The surface covered by this antibody Fv took in one face of a helix, the loop after it and a strand near the start of the target chain. The target was a type II toxin-antitoxin system RelE/ParE family toxin from Aneurinibacillus aneurinilyticus. All structures and binding outcomes here came from a prediction model, and none was measured experimentally.

Target sequence: MPVAVQWDNKAIKDRDALISDKKLTEQQINDAAADVWNWANQQPYDPGRKPHKLKGKLEGYIGFHINGPYVFILLQESTTITIVRVGDYH

Starting Fv: VH: EVQLVESGGGLVQPGGSLRLSCATSGFTFSDYTMSWVRQPPGKALEWLGFIRGKSLGYTTEYSASVKGRFSISRDNSQSILYLQMNTLRAEDSATYYCARAYRTRVDFDYWGQGTSVTVSS VL: DIVMTQSPSSLAVSAGEKVTMSCKSSQSLYSSVANFTLLAWYQQKPGQSPKLLIYWASKRNSGVPDRFTGSGSGTDFTLTINGVQAEDLAVYYCKQHFNLHTFGGGTKLELK

Here is the predicted structure of the unmutated complex.
Amino acid sequence: MPVAVQWDNKAIKDRDALISDKKLTEQQINDAAADVWNWANQQPYDPGRKPHKLKGKLEGYIGFHINGPYVFILLQESTTITIVRVGDYH
Amino acid sequence: EVQLVESGGGLVQPGGSLRLSCATSGFTFSDYTMSWVRQPPGKALEWLGFIRGKSLGYTTEYSASVKGRFSISRDNSQSILYLQMNTLRAEDSATYYCARAYRTRVDFDYWGQGTSVTVSS
Amino acid sequence: DIVMTQSPSSLAVSAGEKVTMSCKSSQSLYSSVANFTLLAWYQQKPGQSPKLLIYWASKRNSGVPDRFTGSGSGTDFTLTINGVQAEDLAVYYCKQHFNLHTFGGGTKLELK
């Protein structure tokens, strides 16, 4: 079975706010979200996503680039990846 | 321009072996996952397997129909994809295509013209 | 393990008519993360290699005419050609990439 990818409610709110504020387009979000699924399931993805383990407060999470300074924050579990936040986390 | 050109097809006896090549140009070959797909005369397309690109460690996957008999490899320095076919059977007679998987979308955006393999005594 | 079933196996229409063909998968091809469905359509004209028409069930690949429309979700998918042209004579294949790759059996389009 492929690894499932899902949105946390907080990430949905983050995403909608960034689209409303014109920081990200719907297309940019959808392409990056498709690449979360691709990366999780070892399918071709844009290497510019640069999946990487986060440190500090976000230790245990994975950063995954969307566009510019914006990233998904991912929680990886054995059969599921959850997008838990979306934003600029520098 | 992206080009994929298969070669190495021909007539081979059952139980024999054959290696197909797919010469590529017009893109950074090592970055791309590459597939082999076959089509028996008058029949449907069948995916055989792929070899992943650099970011995915050049690993391979195969369809159940050929696993253990066929192997896929790549020469990234010459931009050539290979299909080694062993223990050939009559049902392996087909046109063999190589195809490039487009990143993010994953579907096959470029195909070669195909090379014909006939397994017959 | 995903089985892809296309229907009809062949059909014939006159130029200018609307054509609809079906593709069904043995399990859902949908991923909720981006509202995307891992289903593509390919066109193979006589004597030619396949060509990607539609990806993510409904998105046209570059250079594909507007008359080609992909639709459906979950397990049931449709390719529609609105105003068939002579150059559309081909076999059409669906393919999933939810788990590896599997092609359907194809639908052969003939023109009267």

Heavy and light chain residues carry H: and L:, numbered sequentially along each chain, while unprefixed residues are the target's. At the start, the light chain lay against the strand at Val5 and Trp7 and the helix at Ala33, Ala34 and Trp37. The heavy chain met Asp35, Asn38 and the stretch from Gln42 to Pro47. Each mutant was built on, and compared with, the best design so far, called the working design.

The first mutant, H:Arg52Ile/H:Ser55Tyr/H:Arg103Lys/H:Thr104Ser, was predicted to bind far worse. No reliable pose emerged, so its contacts could not be read. In CDR-H2, H:Arg52 had hydrogen-bonded to the Gln42 backbone, which an isoleucine side chain cannot do. That was a plausible cost, though any of the four mutations could have contributed.

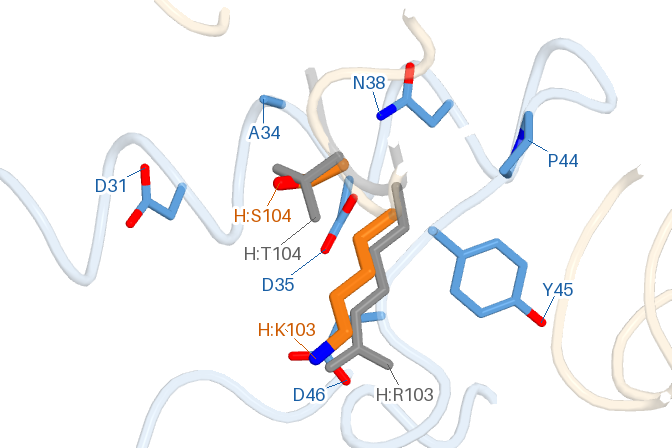
H:Thr104Ser and H:Arg103Lys near Asp35, Asn38 and Pro44, with old side chains gray, new ones orange and target residues blue. Only one of the repeated predictions is pictured each time, with dashes for its possible hydrogen bonds; the text goes by what most predictions agree on, which may be fewer bonds.

L:Val33Ser/L:Phe98Ile ranked far lower, also without a dependable pose. L:Val33 in CDR-L1 had nestled among Val5, Trp7, Ala33 and Trp37, and L:Phe98 in CDR-L3 had rested against Pro2 and Trp37. Shrinking both probably left this hydrophobic surface poorly covered.

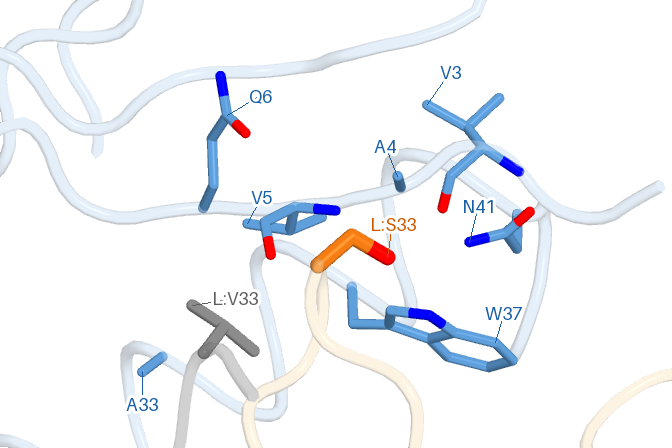
L:Val33Ser laid onto the earlier design's pose, near Val5, Ala33 and Trp37.

L:Ser32Val/L:Val33Thr was computed to be highly unfavorable, and the model could not settle on a placement. L:Ser32 had only grazed Val5 and Trp7. Threonine keeps valine's shape but swaps a methyl for a hydroxyl, which may have suited the nonpolar patch poorly.

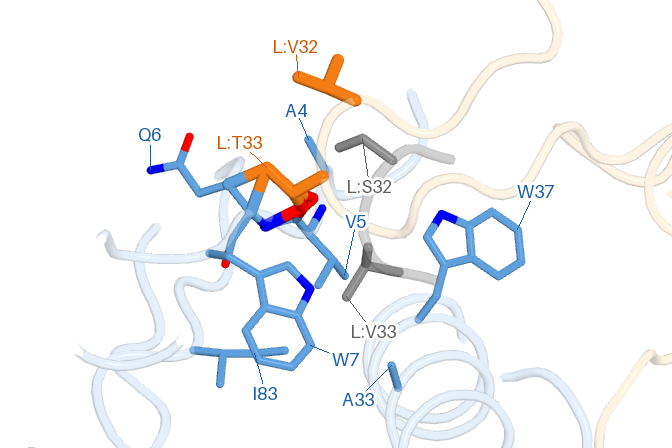
L:Ser32Val and L:Val33Thr beside Val5, Trp7 and Ala33.

H:Leu56Gln was predicted to strengthen binding. In CDR-H2, leucine had lain along Gln42 through Tyr45, whereas glutamine hydrogen-bonded to the Gln43 backbone and still touched Tyr45. The backbones of L:His97 and L:Leu100 also gained bonds to Gln43, while H:Arg103 and H:Thr104 lost contacts with Pro44. An amide seemed a better partner for the loop's exposed polar groups, and this became the working design.

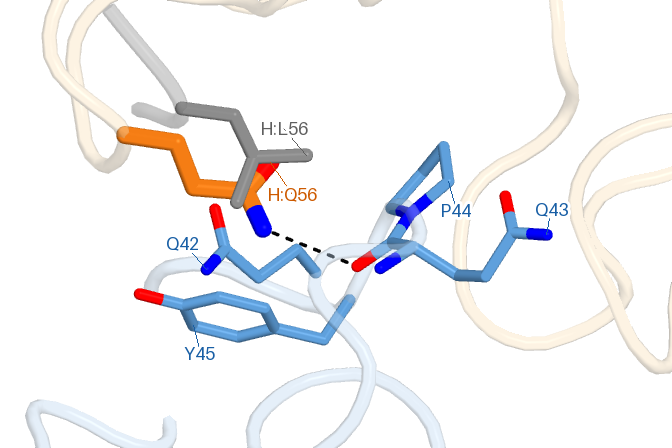
H:Leu56Gln against Gln42, Gln43, Pro44 and Tyr45.

With H:Arg103Ile/H:Thr104Leu/L:Val33Ile/L:Trp56Arg, predicted binding was much worse and the pose was uncertain. In CDR-H3, H:Thr104 had hydrogen-bonded to Asp35, and leucine has no hydroxyl to offer that carboxylate. The effects of the other three mutations could not be separated from this one.

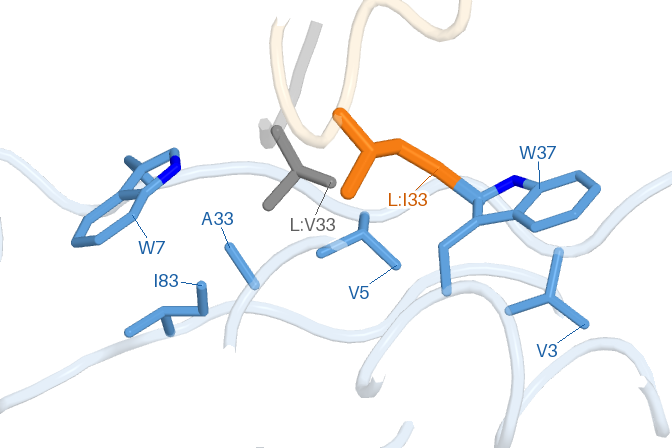
L:Val33Ile among Val5, Trp7, Ala33 and Ile83.

H:Ser55Glu/H:Arg103Pro ranked higher and was carried forward. Glutamate lay against Tyr45, which serine had only brushed. Proline gave up arginine's packing with Asp46 and Pro47, but neighboring H:Thr104 regained its backbone-to-backbone bond with Pro44. Proline may have steadied CDR-H3, although neither mutation was tested alone.

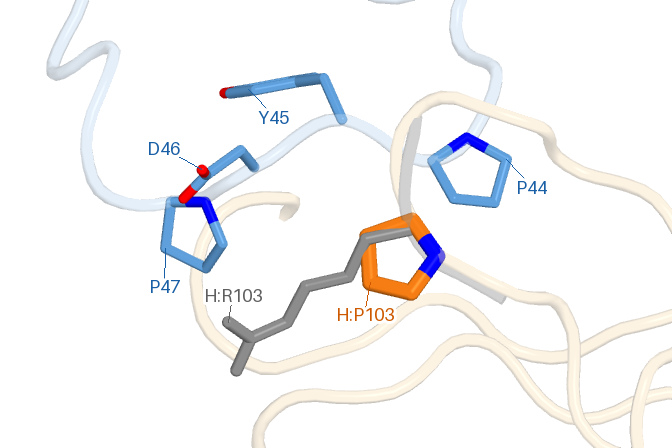
H:Arg103Pro beside Pro44, Tyr45, Asp46 and Pro47.

For L:His97Tyr/L:Phe98Tyr, the prediction was far weaker binding. In CDR-L3, L:Tyr97 kept the backbone bond to Gln43, and L:Tyr98 still met Pro2 and Trp37. H:Pro103 even gained contact with Tyr45, so the contacts did not explain the drop.

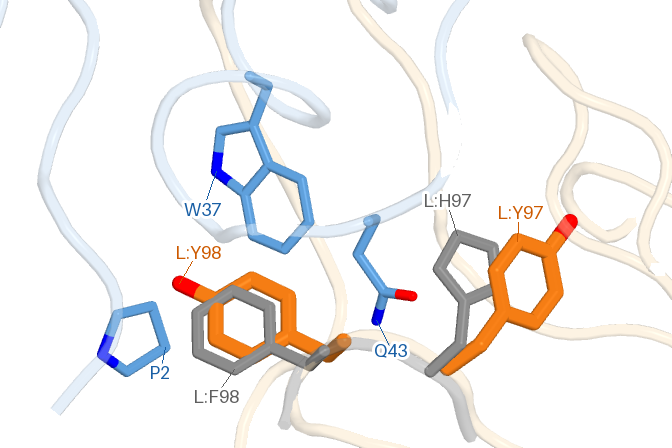
L:His97Tyr and L:Phe98Tyr with Pro2, Trp37 and Gln43.

L:His97Tyr alone also ranked far lower, showing that it was enough to cause such a drop. The Gln43 bond again survived, and H:Pro103 and L:Val33 added contacts with Tyr45 and Trp37. The larger ring may have disturbed packing within the Fv, but the target contacts offered no explanation.

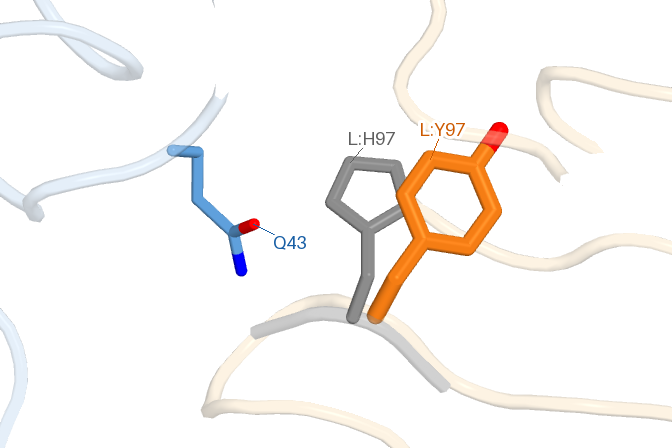
L:His97Tyr next to Gln43.

L:Ala34Leu was predicted to weaken binding. Leucine touched the target's Ala33 and Ala34, just as alanine had, and H:Pro103 gained Tyr45. However, L:Ser31 lost contact with Trp37 and L:Val33 with Ala33. The extra bulk probably nudged CDR-L1 away from the helix.

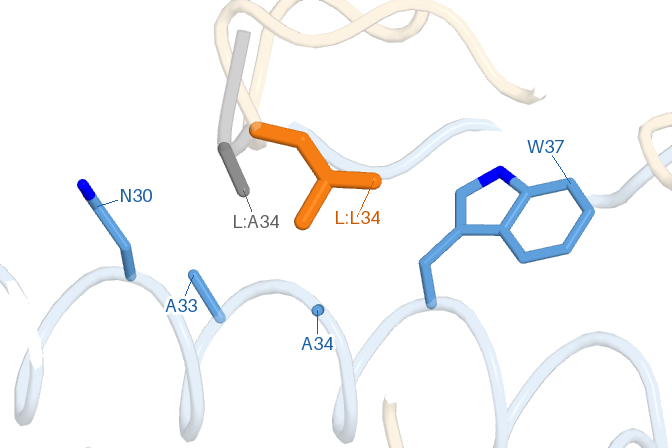
L:Ala34Leu facing Asn30, Ala33, Ala34 and Trp37.

L:Ser31Val left the ranking about the same and was not kept. Both side chains lay against Trp37, and L:Val33 picked up a contact with Gln6. This CDR-L1 position apparently accepted a small residue whether polar or not.

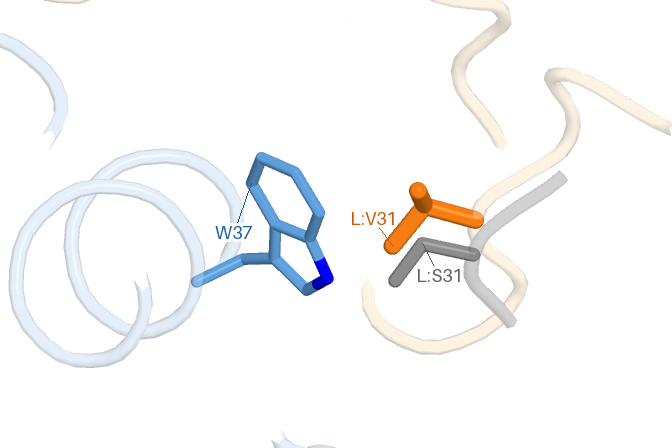
L:Ser31Val beside Trp37.

H:Thr104Ser/L:Ser31Val/L:Phe36Ile/L:Phe98Tyr was computed to be favorable, and all four mutations entered the working design. H:Ser104 lost threonine's packing with Asp31 and Asp35, but kept its hydrogen bonds and added one to the Asp46 backbone. L:Ile36 held on to Ala34 and released Trp37, which L:Val31 and L:Tyr98 still covered. Elsewhere, H:Glu55 gained a hydrogen bond to Tyr45, L:Val33 reached Gln6 and L:His97 lost its bond to Gln43. No single mutation could be credited.

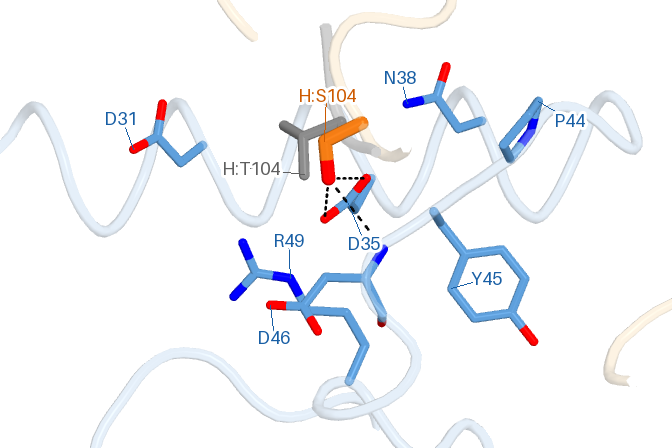
H:Thr104Ser near Asp35, Asn38, Pro44 and Asp46.

H:Arg52Phe/H:Ser104Ala/L:Val33Ile/L:Tyr98Asn was predicted to bind much worse. Phenylalanine spread over Gln42 to Pro44 but lost both of arginine's bonds to Gln42, and alanine lost those to Asp35 and Asp46. L:Ile33 reached Ile83 but dropped its backbone bond to Trp7, L:Asn98 no longer touched Pro2, and H:Glu55 lost its bond to Tyr45. The added packing seemingly could not repay so many lost hydrogen bonds.

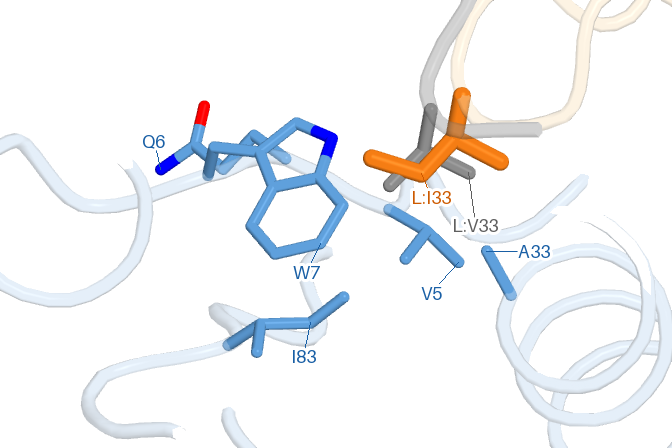
L:Val33Ile with Val5, Gln6, Trp7, Ala33 and Ile83.

A steep fall in rank followed L:Tyr30Phe/L:His97Tyr. Neither ring at L:30 made steady target contact, and L:97 merely went from skimming Trp37 to skimming Gln43. The contacts gave no reason, but L:His97Tyr was the likely cause given its earlier result alone.

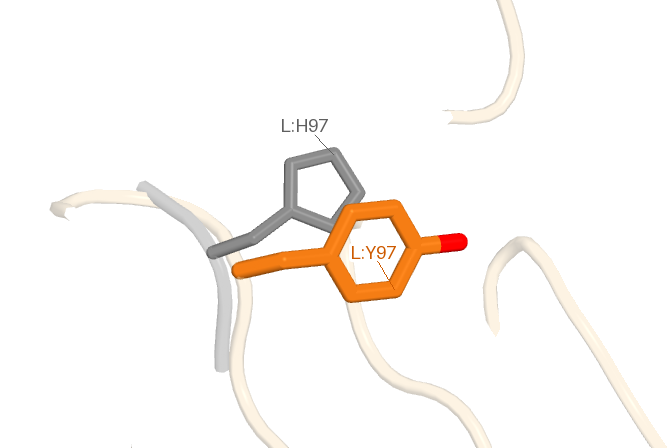
L:His97Tyr, with no target residue near enough to draw.

H:Phe50Tyr/H:Glu55Ile/L:Ala34Phe/L:Leu38Ser was predicted to weaken binding severely and gave no trustworthy pose. Isoleucine could not replace glutamate's bond to Tyr45, and serine offered little of leucine's cover for Trp37. Phenylalanine at L:34 added bulk where even leucine had ranked lower. Any of these might have mattered.

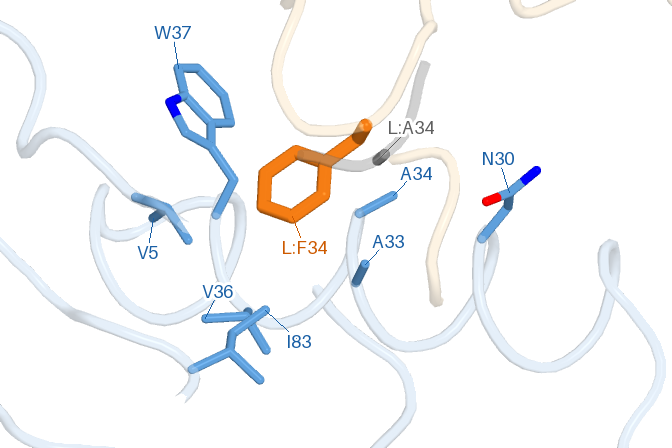
L:Ala34Phe near Asn30, Ala33, Ala34 and Trp37.

L:Val33Thr/L:Tyr98Trp ranked lower. Threonine kept the strand contacts and the backbone bond to Trp7 but lost Ala33, while tryptophan met Pro2 and Trp37 as tyrosine had. This hinted again that L:33 needed a fully nonpolar side chain, though the larger ring at L:98 could have shared the cost.

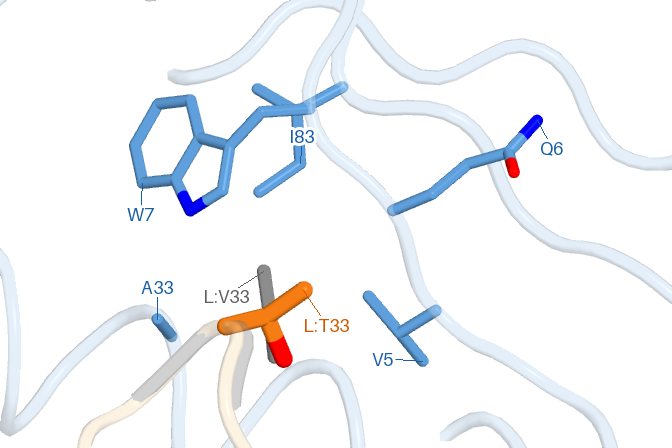
L:Val33Thr between Val5, Trp7 and Ala33.

H:Thr33Val/H:Arg52Ser/L:Val33Gly/L:Ala34Ser was computed to be strongly unfavorable. H:Val33 in CDR-H1 preserved the Pro44 contact, but H:Ser52 no longer held Gln42, and H:Gln56 lost its bond to Gln43. L:Gly33 kept only the backbone bond to Trp7, and L:Ser34 scarcely reached the helix. Loosening both ends of the interface probably accounted for the result.

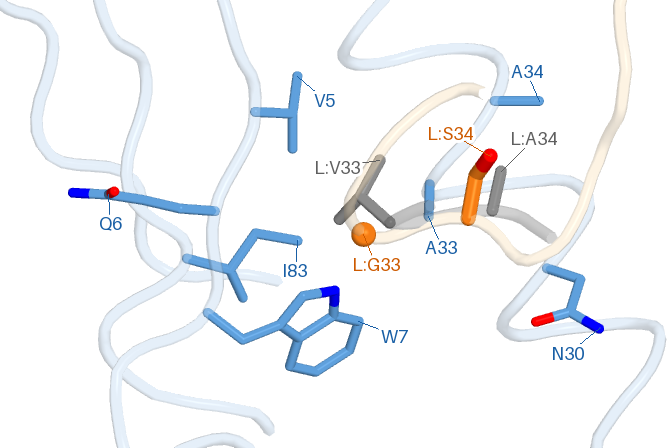
L:Val33Gly and L:Ala34Ser near Val5, Trp7, Asn30 and Ala33.

The reversion H:Ser104Thr made little difference to predicted binding, and serine stayed. Threonine traded the Asp46 bond for packing with Asp31 and Asp35, and L:His97 regained its bond to Gln43. Both side chains hydrogen-bonded to Asp35, which suggested that the hydroxyl mattered more than the methyl. Serine was therefore unlikely to explain the earlier four-mutation gain by itself.

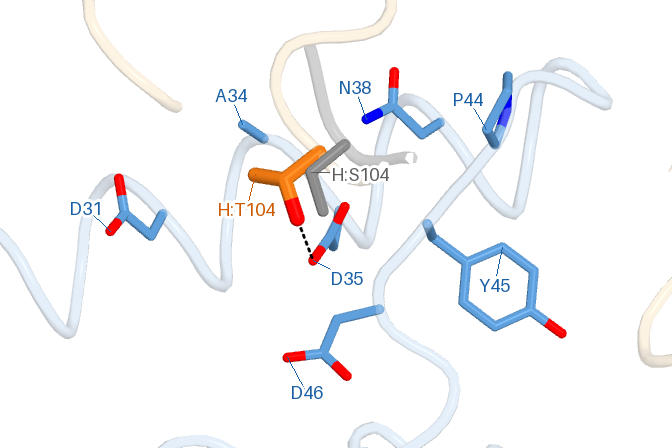
H:Ser104Thr beside Asp31, Asp35, Asn38 and Asp46.

H:Thr33Trp/H:Ser104Met ranked far lower. Methionine kept the backbone bonds to Asn38 and Pro44 and touched Asp31 and Asp35, but lost the hydrogen bonds to Asp35 and Asp46. Tryptophan extended over Gln42 to Pro44, while H:Gln56 lost its bond to Gln43. Crowding of the loop and the missing hydroxyl were both plausible causes.

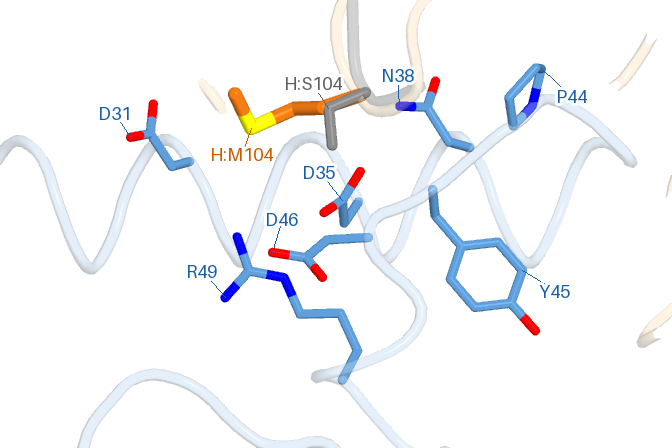
H:Ser104Met near Asp31, Asp35, Asn38 and Pro44.

The best design overall carried H:Ser55Glu/H:Leu56Gln/H:Arg103Pro/H:Thr104Ser/L:Ser31Val/L:Phe36Ile/L:Phe98Tyr. It was predicted to bind far better than the starting Fv, with a confidently modelled interface.

Final Fv: VH: EVQLVESGGGLVQPGGSLRLSCATSGFTFSDYTMSWVRQPPGKALEWLGFIRGKEQGYTTEYSASVKGRFSISRDNSQSILYLQMNTLRAEDSATYYCARAYPSRVDFDYWGQGTSVTVSS VL: DIVMTQSPSSLAVSAGEKVTMSCKSSQSLYVSVANITLLAWYQQKPGQSPKLLIYWASKRNSGVPDRFTGSGSGTDFTLTINGVQAEDLAVYYCKQHYNLHTFGGGTKLELK

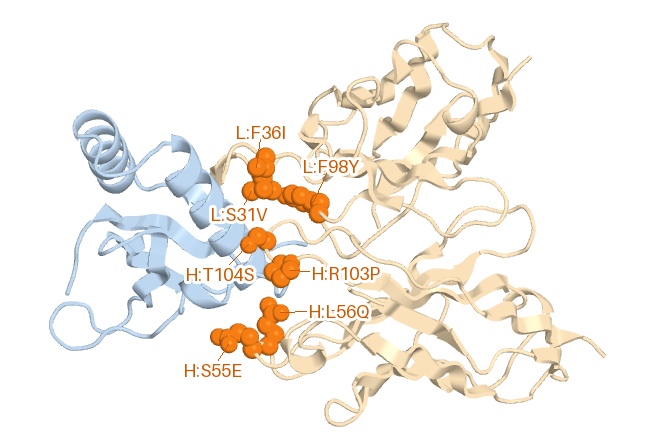
The final complex, with the target pale blue, the binder pale orange and side chains that differ from the start as orange spheres.

Along the target's loop, the predictions favored hydrogen-bonding side chains: H:Arg52 for Gln42, H:Gln56 for the Gln43 backbone and H:Glu55 for Tyr45, with H:Thr33 and H:Val106 against Pro44. At H:104, next to H:Pro103, they favored serine or threonine, whose hydroxyl met Asp35 while the backbone bonded to Asn38 and Pro44.

On the strand and helix, they favored closely fitted nonpolar groups: valine at L:33, with its backbone bonded to Trp7, and alanine at L:34, with L:Ile36 alongside. L:Leu38 and a phenylalanine or tyrosine at L:98 covered Trp37, while L:31 tolerated serine or valine.

The clearest things to avoid were tyrosine at L:97 and extra bulk at L:34, each computed to be unfavorable on its own. Replacing H:Arg52 or L:Val33, or removing the hydroxyl at H:104, also ranked lower every time, though always in the company of other mutations.